# Designing a minibinder for a nuclear transport factor 2 family protein

The target, a nuclear transport factor 2 family protein from Streptomycetaceae: MTFTPVQVVERLRAAMEVKDRAAFVDEFAADGVYELPFSLAGAPSRFEGIDAIRALLVRDSPMSNVMEFHRVSAQVHQSTDPETVTVEFTVEGKNTTSGEPFSFLSSVGVIRVVDGRIKHYRDYPSVLRGAQVAGMLKPYAESLAK

The starting binder, 65 residues long: GIDFDFDFDDDDDDEENEMLKEMGKSAVEILQKIYPDDEVKKAVKKFEKDKDLMVRVAFQLLTIW

Here is the predicted structure of the unmutated complex.
Amino acid sequence: MTFTPVQVVERLRAAMEVKDRAAFVDEFAADGVYELPFSLAGAPSRFEGIDAIRALLVRDSPMSNVMEFHRVSAQVHQSTDPETVTVEFTVEGKNTTSGEPFSFLSSVGVIRVVDGRIKHYRDYPSVLRGAQVAGMLKPYAESLAK
Amino acid sequence: GIDFDFDFDDDDDDEENEMLKEMGKSAVEILQKIYPDDEVKKAVKKFEKDKDLMVRVAFQLLTIW
Repeated sequence: MTFTPVQVVERLRAAMEVKDRAAFVDEFAADGVYELPFSLAGAPSRFEGIDAIRALLVRDSPMSNVMEFHRVSAQVHQSTDPETVTVEFTVEGKNTTSGEPFSFLSSVGVIRVVDGRIKHYRDYPSVLRGAQVAGMLKPYAESLAK
Repeated sequence: GIDFDFDFDDDDDDEENEMLKEMGKSAVEILQKIYPDDEVKKAVKKFEKDKDLMVRVAFQLLTIW
């Protein structure tokens, strides 16, 4: 059985909802590419091959530890290329330190799927909103104002 | 291992500083898995001289989930 791009996105959504990073990475082809196109100049922005992607994504994330997820939603847009979709992921939950609820568009992704595996994922996370809901907006903003 | 520690002592929000320290450690651990040791050592030296660079890199690499 070969999953369509929309079906692969649903598998990503489900993995994100329970923070199963290994399941998320398993959707990539062995030679898949993950990119962060809005990354600041000088920061790593392209990760080639599933081993590099796993090293990036399957690890402890300090901000994640104060963020309890209740729901991840996906709105998927089919491109003119049948292999490629754009997804808007929304995350709902609460910050466990402050008790404050959050609901926000966490990222946009442009994802190409071939033979049921992700060949290319360009990821556009809302870094400022992520920092904000984690209670870290001030230190992040200060690092940028330099 | 590399002993990597950032000093944020004059901030009156110790919880923010501890989170930033953990994020910096996590970012370096990612780099160690992906890049050659000599390149990681160079990056760590840059972070020690420019803590704002470290913070920016950590926020770019680490997700909330």

The site combines a hydrophobic patch, formed by the target's P62, M63, V66 and M136, with a helical stretch from P139 to L144. Target F47, A55 and L56 offer another nonpolar surface, and M16, R21, F24 and F69 surround the binder's last residue. The binder engages mainly through its first helix, third helix and short tail.

All structures here are computed, and every effect on binding is an estimate that no experiment has tested.

## The first helix and the tail

Problem: In the opening round, what effect do E16Q and I64T have on affinity?

Solution: Predicted affinity increases. Binder E16 rests against target P139; glutamine keeps that contact, adds M136 and hydrogen-bonds to the G135 backbone, something its amide can do as a donor. In the tail, the smaller T64 stays against target M63, M67 and G130 but leaves F104. Neither swap can be credited alone, and both carry forward.

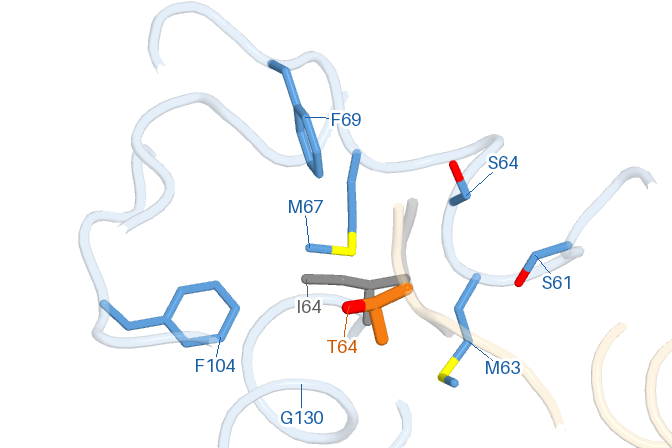
I64T near target M63, M67, F104 and G130, with the old side chain gray, the new one orange and target residues blue. Dashes in these pictures mark polar contacts in a single prediction; the discussion ignores those that don't recur across predictions.

Problem: Good or bad for binding: I34L?

Solution: Neither, by prediction. Both side chains lie against target F47, A52 and A55 from the first helix, suggesting that this surface accepts either branching pattern. The best design so far keeps I34.

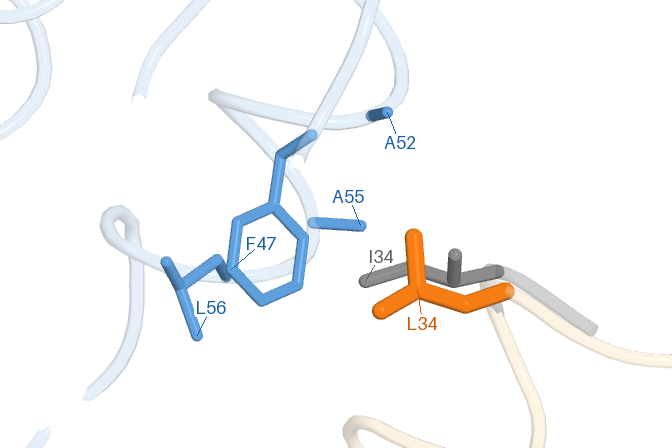
I34L beside target F47, A52, A55 and L56.

## The third helix and the hydrophobic patch

Problem: Could R56H cost the binder some of its grip?

Solution: Yes, the predicted grip loosens sharply. From the third helix, R56 lies along target L40, S143 and L144 and hydrogen-bonds to the S143 backbone. With histidine, the complex cannot be modeled reliably. The shorter ring probably lacks the reach for that combination of packing and bonding, so R56 stays.

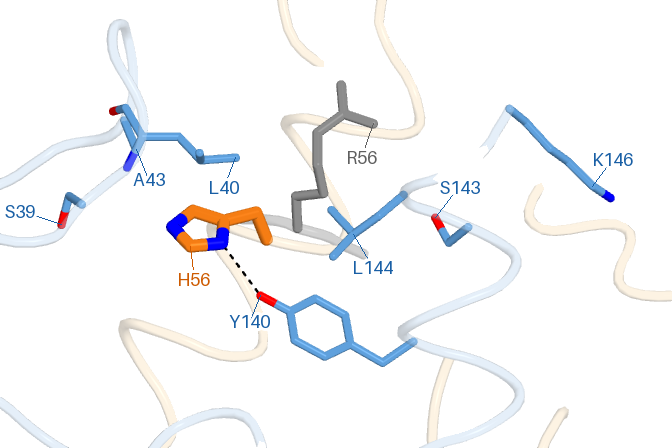
R56H near target L40, Y140, S143 and L144.

Problem: How does M19Q affect affinity?

Solution: Computed affinity falls steeply. Binder M19 spans target P62, M63, V66 and M136, whereas glutamine retains only M136. A polar amide seems a poor substitute for methionine on this oily patch, and the swap is dropped.

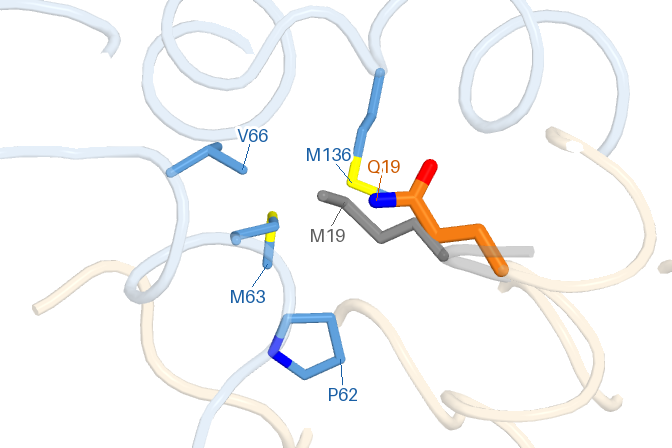
M19Q facing target P62, M63, V66 and M136.

Problem: Is F59V good or bad for binding?

Solution: Very bad, the prediction says. The ring of binder F59 nestles among target M63, A131, M136 and Y140. The valine design has no dependable bound arrangement, plausibly because so small a side chain leaves this pocket unfilled. F59 remains.

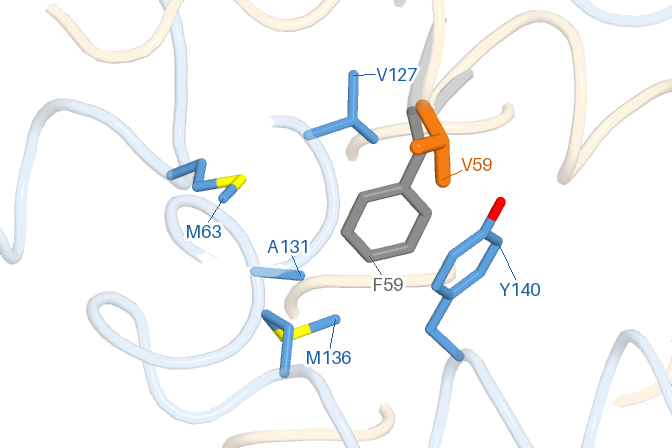
F59V among target M63, V127, A131, M136 and Y140.

Problem: Might M19F with Y35I weaken the binder's hold?

Solution: Yes, the modeled hold weakens. F19 touches the same target residues as methionine, but I35, in a binder loop, gives up tyrosine's contact with target P44. Binder Q16 and T63 also lose their hydrogen bonds to target G135 and S61. Either swap could be responsible, and neither is kept.

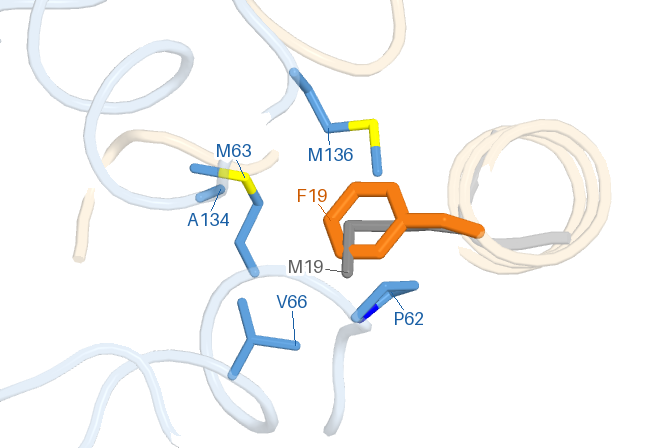
M19F against target P62, M63, V66 and M136.

## The loops and the edges of the interface

Problem: What does D12N do to affinity?

Solution: It has no discernible predicted effect. Binder D12 sits in a loop near target E142, another negative charge. Asparagine removes that pairing but forms no lasting contact. The repulsion presumably matters little at this edge, and D12 stays.

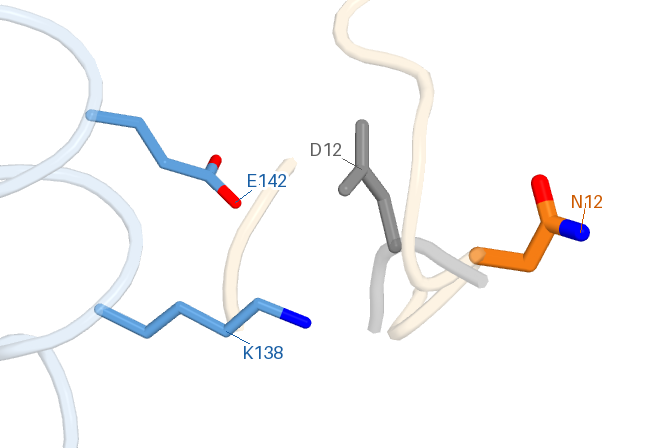
D12N near target K138 and E142.

Problem: Does T63G help or harm binding?

Solution: It helps, according to the prediction. Binder T63 makes a backbone hydrogen bond to target S61, while glycine only grazes R59 and M63. Neighboring T64 also leaves target M63, M67 and G130.

The gains lie elsewhere: binder S26 hydrogen-bonds to the target's D60 backbone, the binder's L62 backbone bonds to target R59, and binder F59 reaches target V127. Glycine's flexibility may let the tail shift and the helices settle more favorably. G63 joins the best design so far.

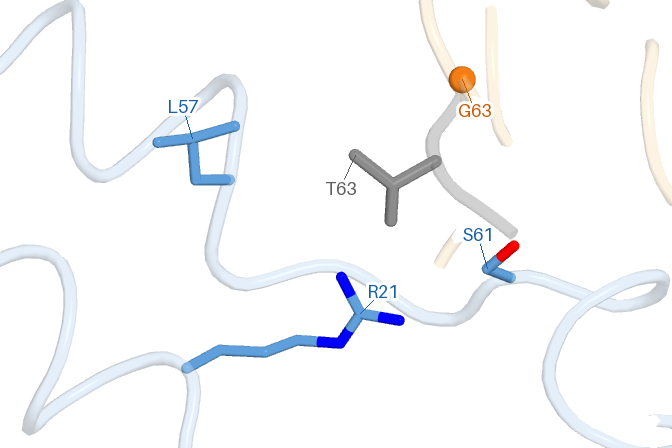
T63G near target R21, L57 and S61.

Problem: Could E15R and L20E loosen the grip?

Solution: Yes, considerably, in the model. On the first helix, R15 leans on target T97, which glutamate only skims. Binder L20 covers target M136 and P139, but E20 loses P139, and the salt bridge from binder D50 to target K146 disappears. Placing a charge on a nonpolar surface is a plausible cause, though the round does not separate the swaps. Both are discarded.

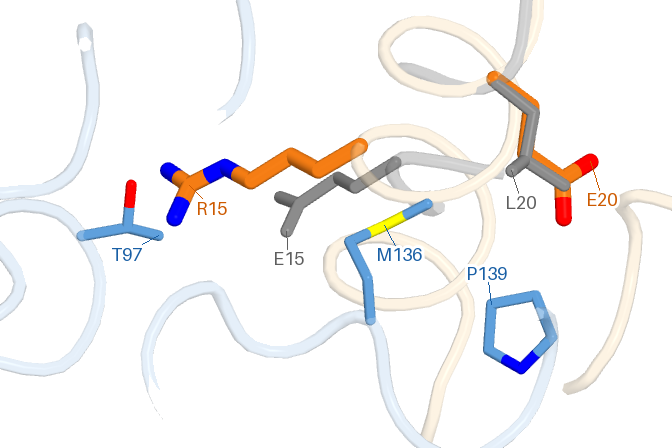
L20E and E15R with target T97, M136 and P139.

Problem: What happens to affinity with E39P?

Solution: Predicted affinity drops heavily. Neither side chain at this second-helix position has a steady target partner, yet binder S26 loses its bond to target D60, and binder D50 its bridge to target K146. Proline lacks a backbone NH and may distort the helix, disturbing contacts from a distance. E39 is retained.

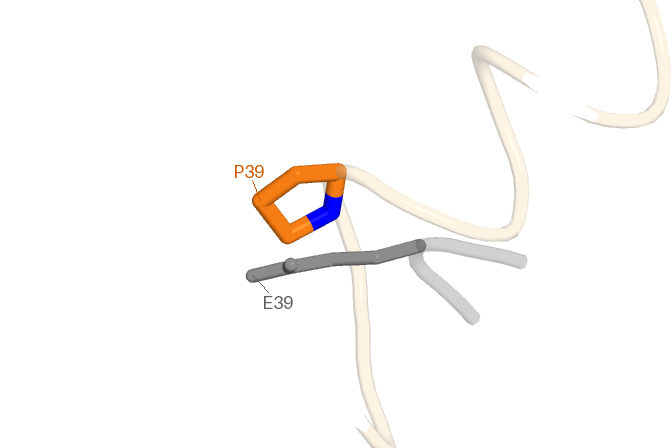
E39P, with no target residue close enough to draw.

## The helical faces of the binder

Problem: Good or bad for binding: S26T together with I34L?

Solution: Neither, as computed. T26 brushes target R59, D60 and P62 without serine's hydrogen bond to the D60 backbone. L34 keeps target F47 and A55 and adds A52. These small changes appear tolerable, but the best design so far stands.

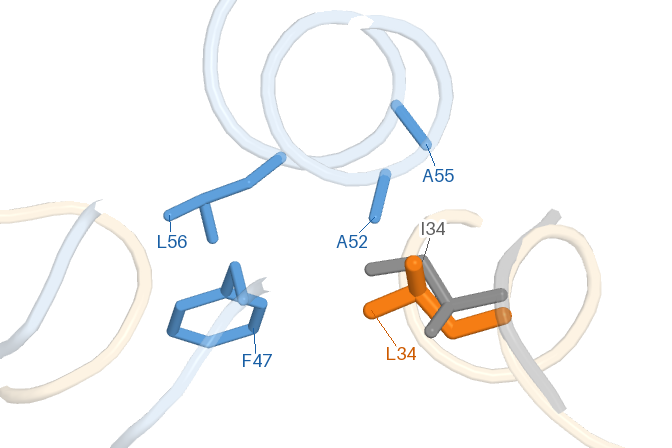
I34L next to target F47, A52, A55 and L56.

Problem: Could E22M and F59A cost the binder some grip?

Solution: Yes, a great deal is predicted to go. Beforehand, binder E22 touches target P62, and binder F59 sits among target M63, V127, A131, M136 and Y140. Afterward, no trustworthy complex emerges. Given the valine result, losing the ring is the likelier cause, although E22M may contribute. Neither carries forward.

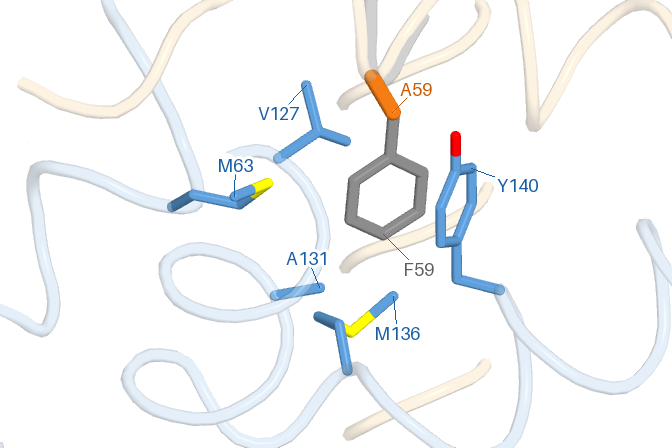
F59A among target M63, V127, A131, M136 and Y140.

Problem: How do E22Y and M23F change affinity?

Solution: Modeled affinity decreases greatly. Both first-helix positions keep their partners: Y22 meets target P62, and F23 meets P62 and M63. However, binder M19 loses target M63 and V66, and binder S26 loses its bond to target D60. The adjacent rings may be too bulky for the helix to lie close. The pair is set aside.

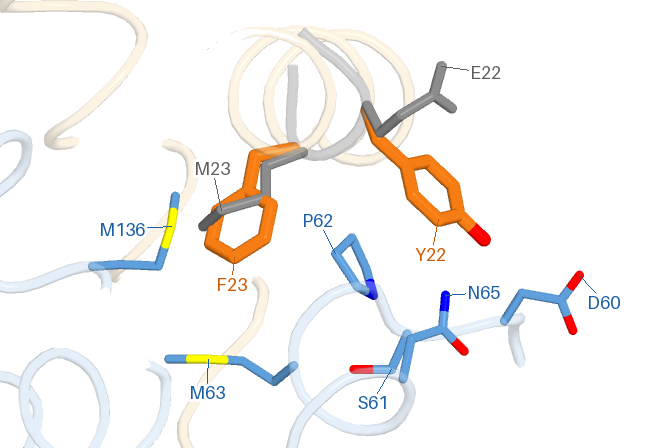
M23F and E22Y near target D60, P62, M63 and M136.

Problem: Is V57M favorable or unfavorable for binding?

Solution: Strongly unfavorable, by prediction. On the third helix, V57 fits against target A43, while methionine only glances off A43 and P44. A compact side chain may suit this loop better, but the contacts hardly explain so large a loss. V57 stays.

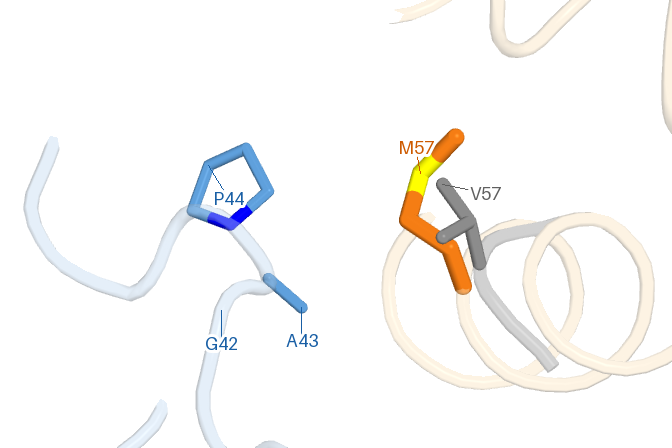
V57M beside target G42, A43 and P44.

Problem: Might E22R with I30L weaken the hold?

Solution: Yes, the expected hold is much weaker. Binder R22 still meets target P62. On the same helix, I30 touches target L56 and R59, but leucine keeps only L56. The binder's S26 hydrogen bond and D50 salt bridge vanish too. Leucine's shape may fit poorly, or arginine may be unwelcome near target R59. Both swaps are dropped.

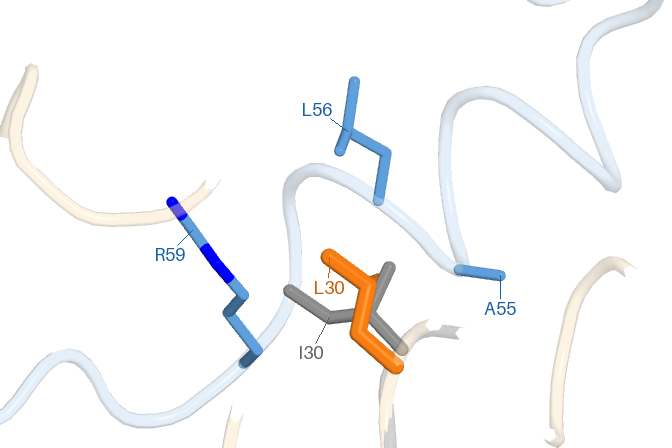
I30L near target A55, L56 and R59.

Problem: What is the effect of I30F on affinity?

Solution: Predicted affinity falls sharply. The ring keeps target L56 and R59 and adds F47 and A55. Meanwhile, binder I34 loses target A55, and binder L62 loses its backbone bond to target R59. Phenylalanine may be displacing its neighbors, which, with the leucine round, suggests that isoleucine's shape matters here. I30 remains.

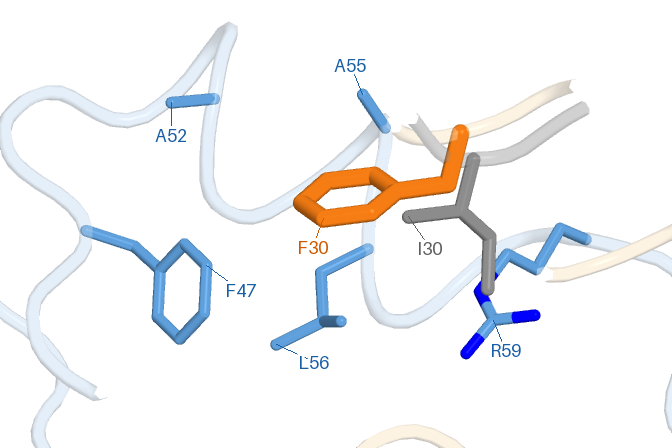
I30F against target F47, A52, A55, L56 and R59.

Problem: Good or bad for binding: S26T alone?

Solution: Neither, in the prediction. Threonine again trades serine's bond to the target's D60 backbone for light contact with R59, D60 and P62, and binder D50 loses its bridge to target K146. Those polar links therefore seem dispensable and are unlikely to explain the larger losses in earlier rounds. S26 stays.

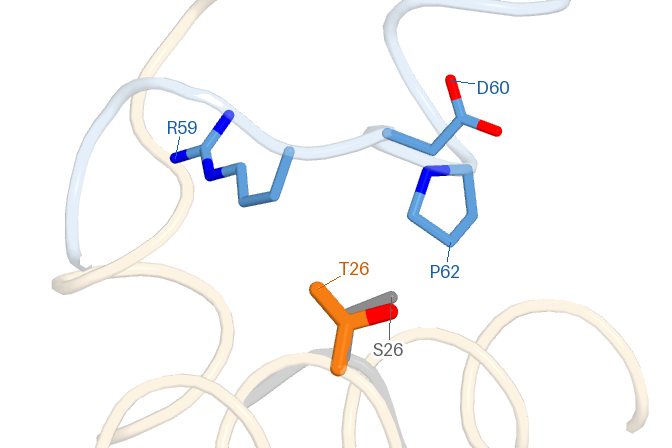
S26T near target R59, D60 and P62.

## The whole interface

The best design overall carries E16Q, T63G and I64T: GIDFDFDFDDDDDDEQNEMLKEMGKSAVEILQKIYPDDEVKKAVKKFEKDKDLMVRVAFQLLGTW

Its interface is modeled with confidence, and it is predicted to bind far better than the starting design.

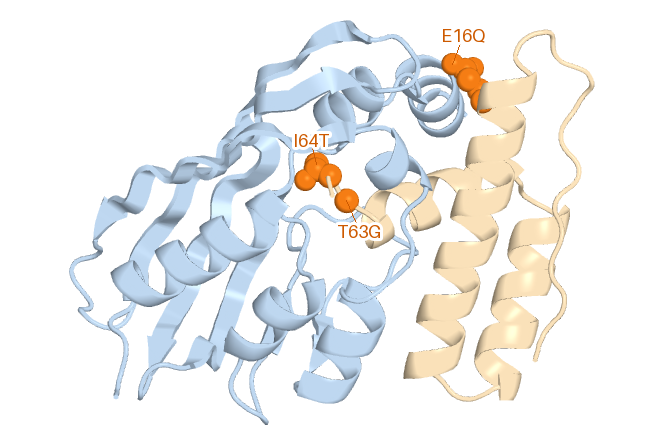
The final complex, with the target pale blue, the binder pale orange and side chains that differ from the start as orange spheres.

## What the target wants

The predictions favor a large aromatic ring at binder position 59 and methionine at 19, both against the patch around target M63 and M136. They favor arginine at 56, reaching the target's S143 backbone, and compact, branched side chains at I30 and V57. Binder L20, M23 and W65 supply further modeled packing, although none is tested alone.

In the tail, the predictions prefer glycine to threonine at 63, while Q16 and T64 are supported only as a pair. Positions 12, 26 and 34 tolerate the conservative swaps tried.

The changes to avoid, by these predictions, are shrinking binder F59 or R56, making position 19 polar, enlarging I30 or V57, pairing aromatic rings at 22 and 23, and putting proline at 39. Extra contacts at one position do not guarantee better predicted binding, especially when neighbors lose theirs.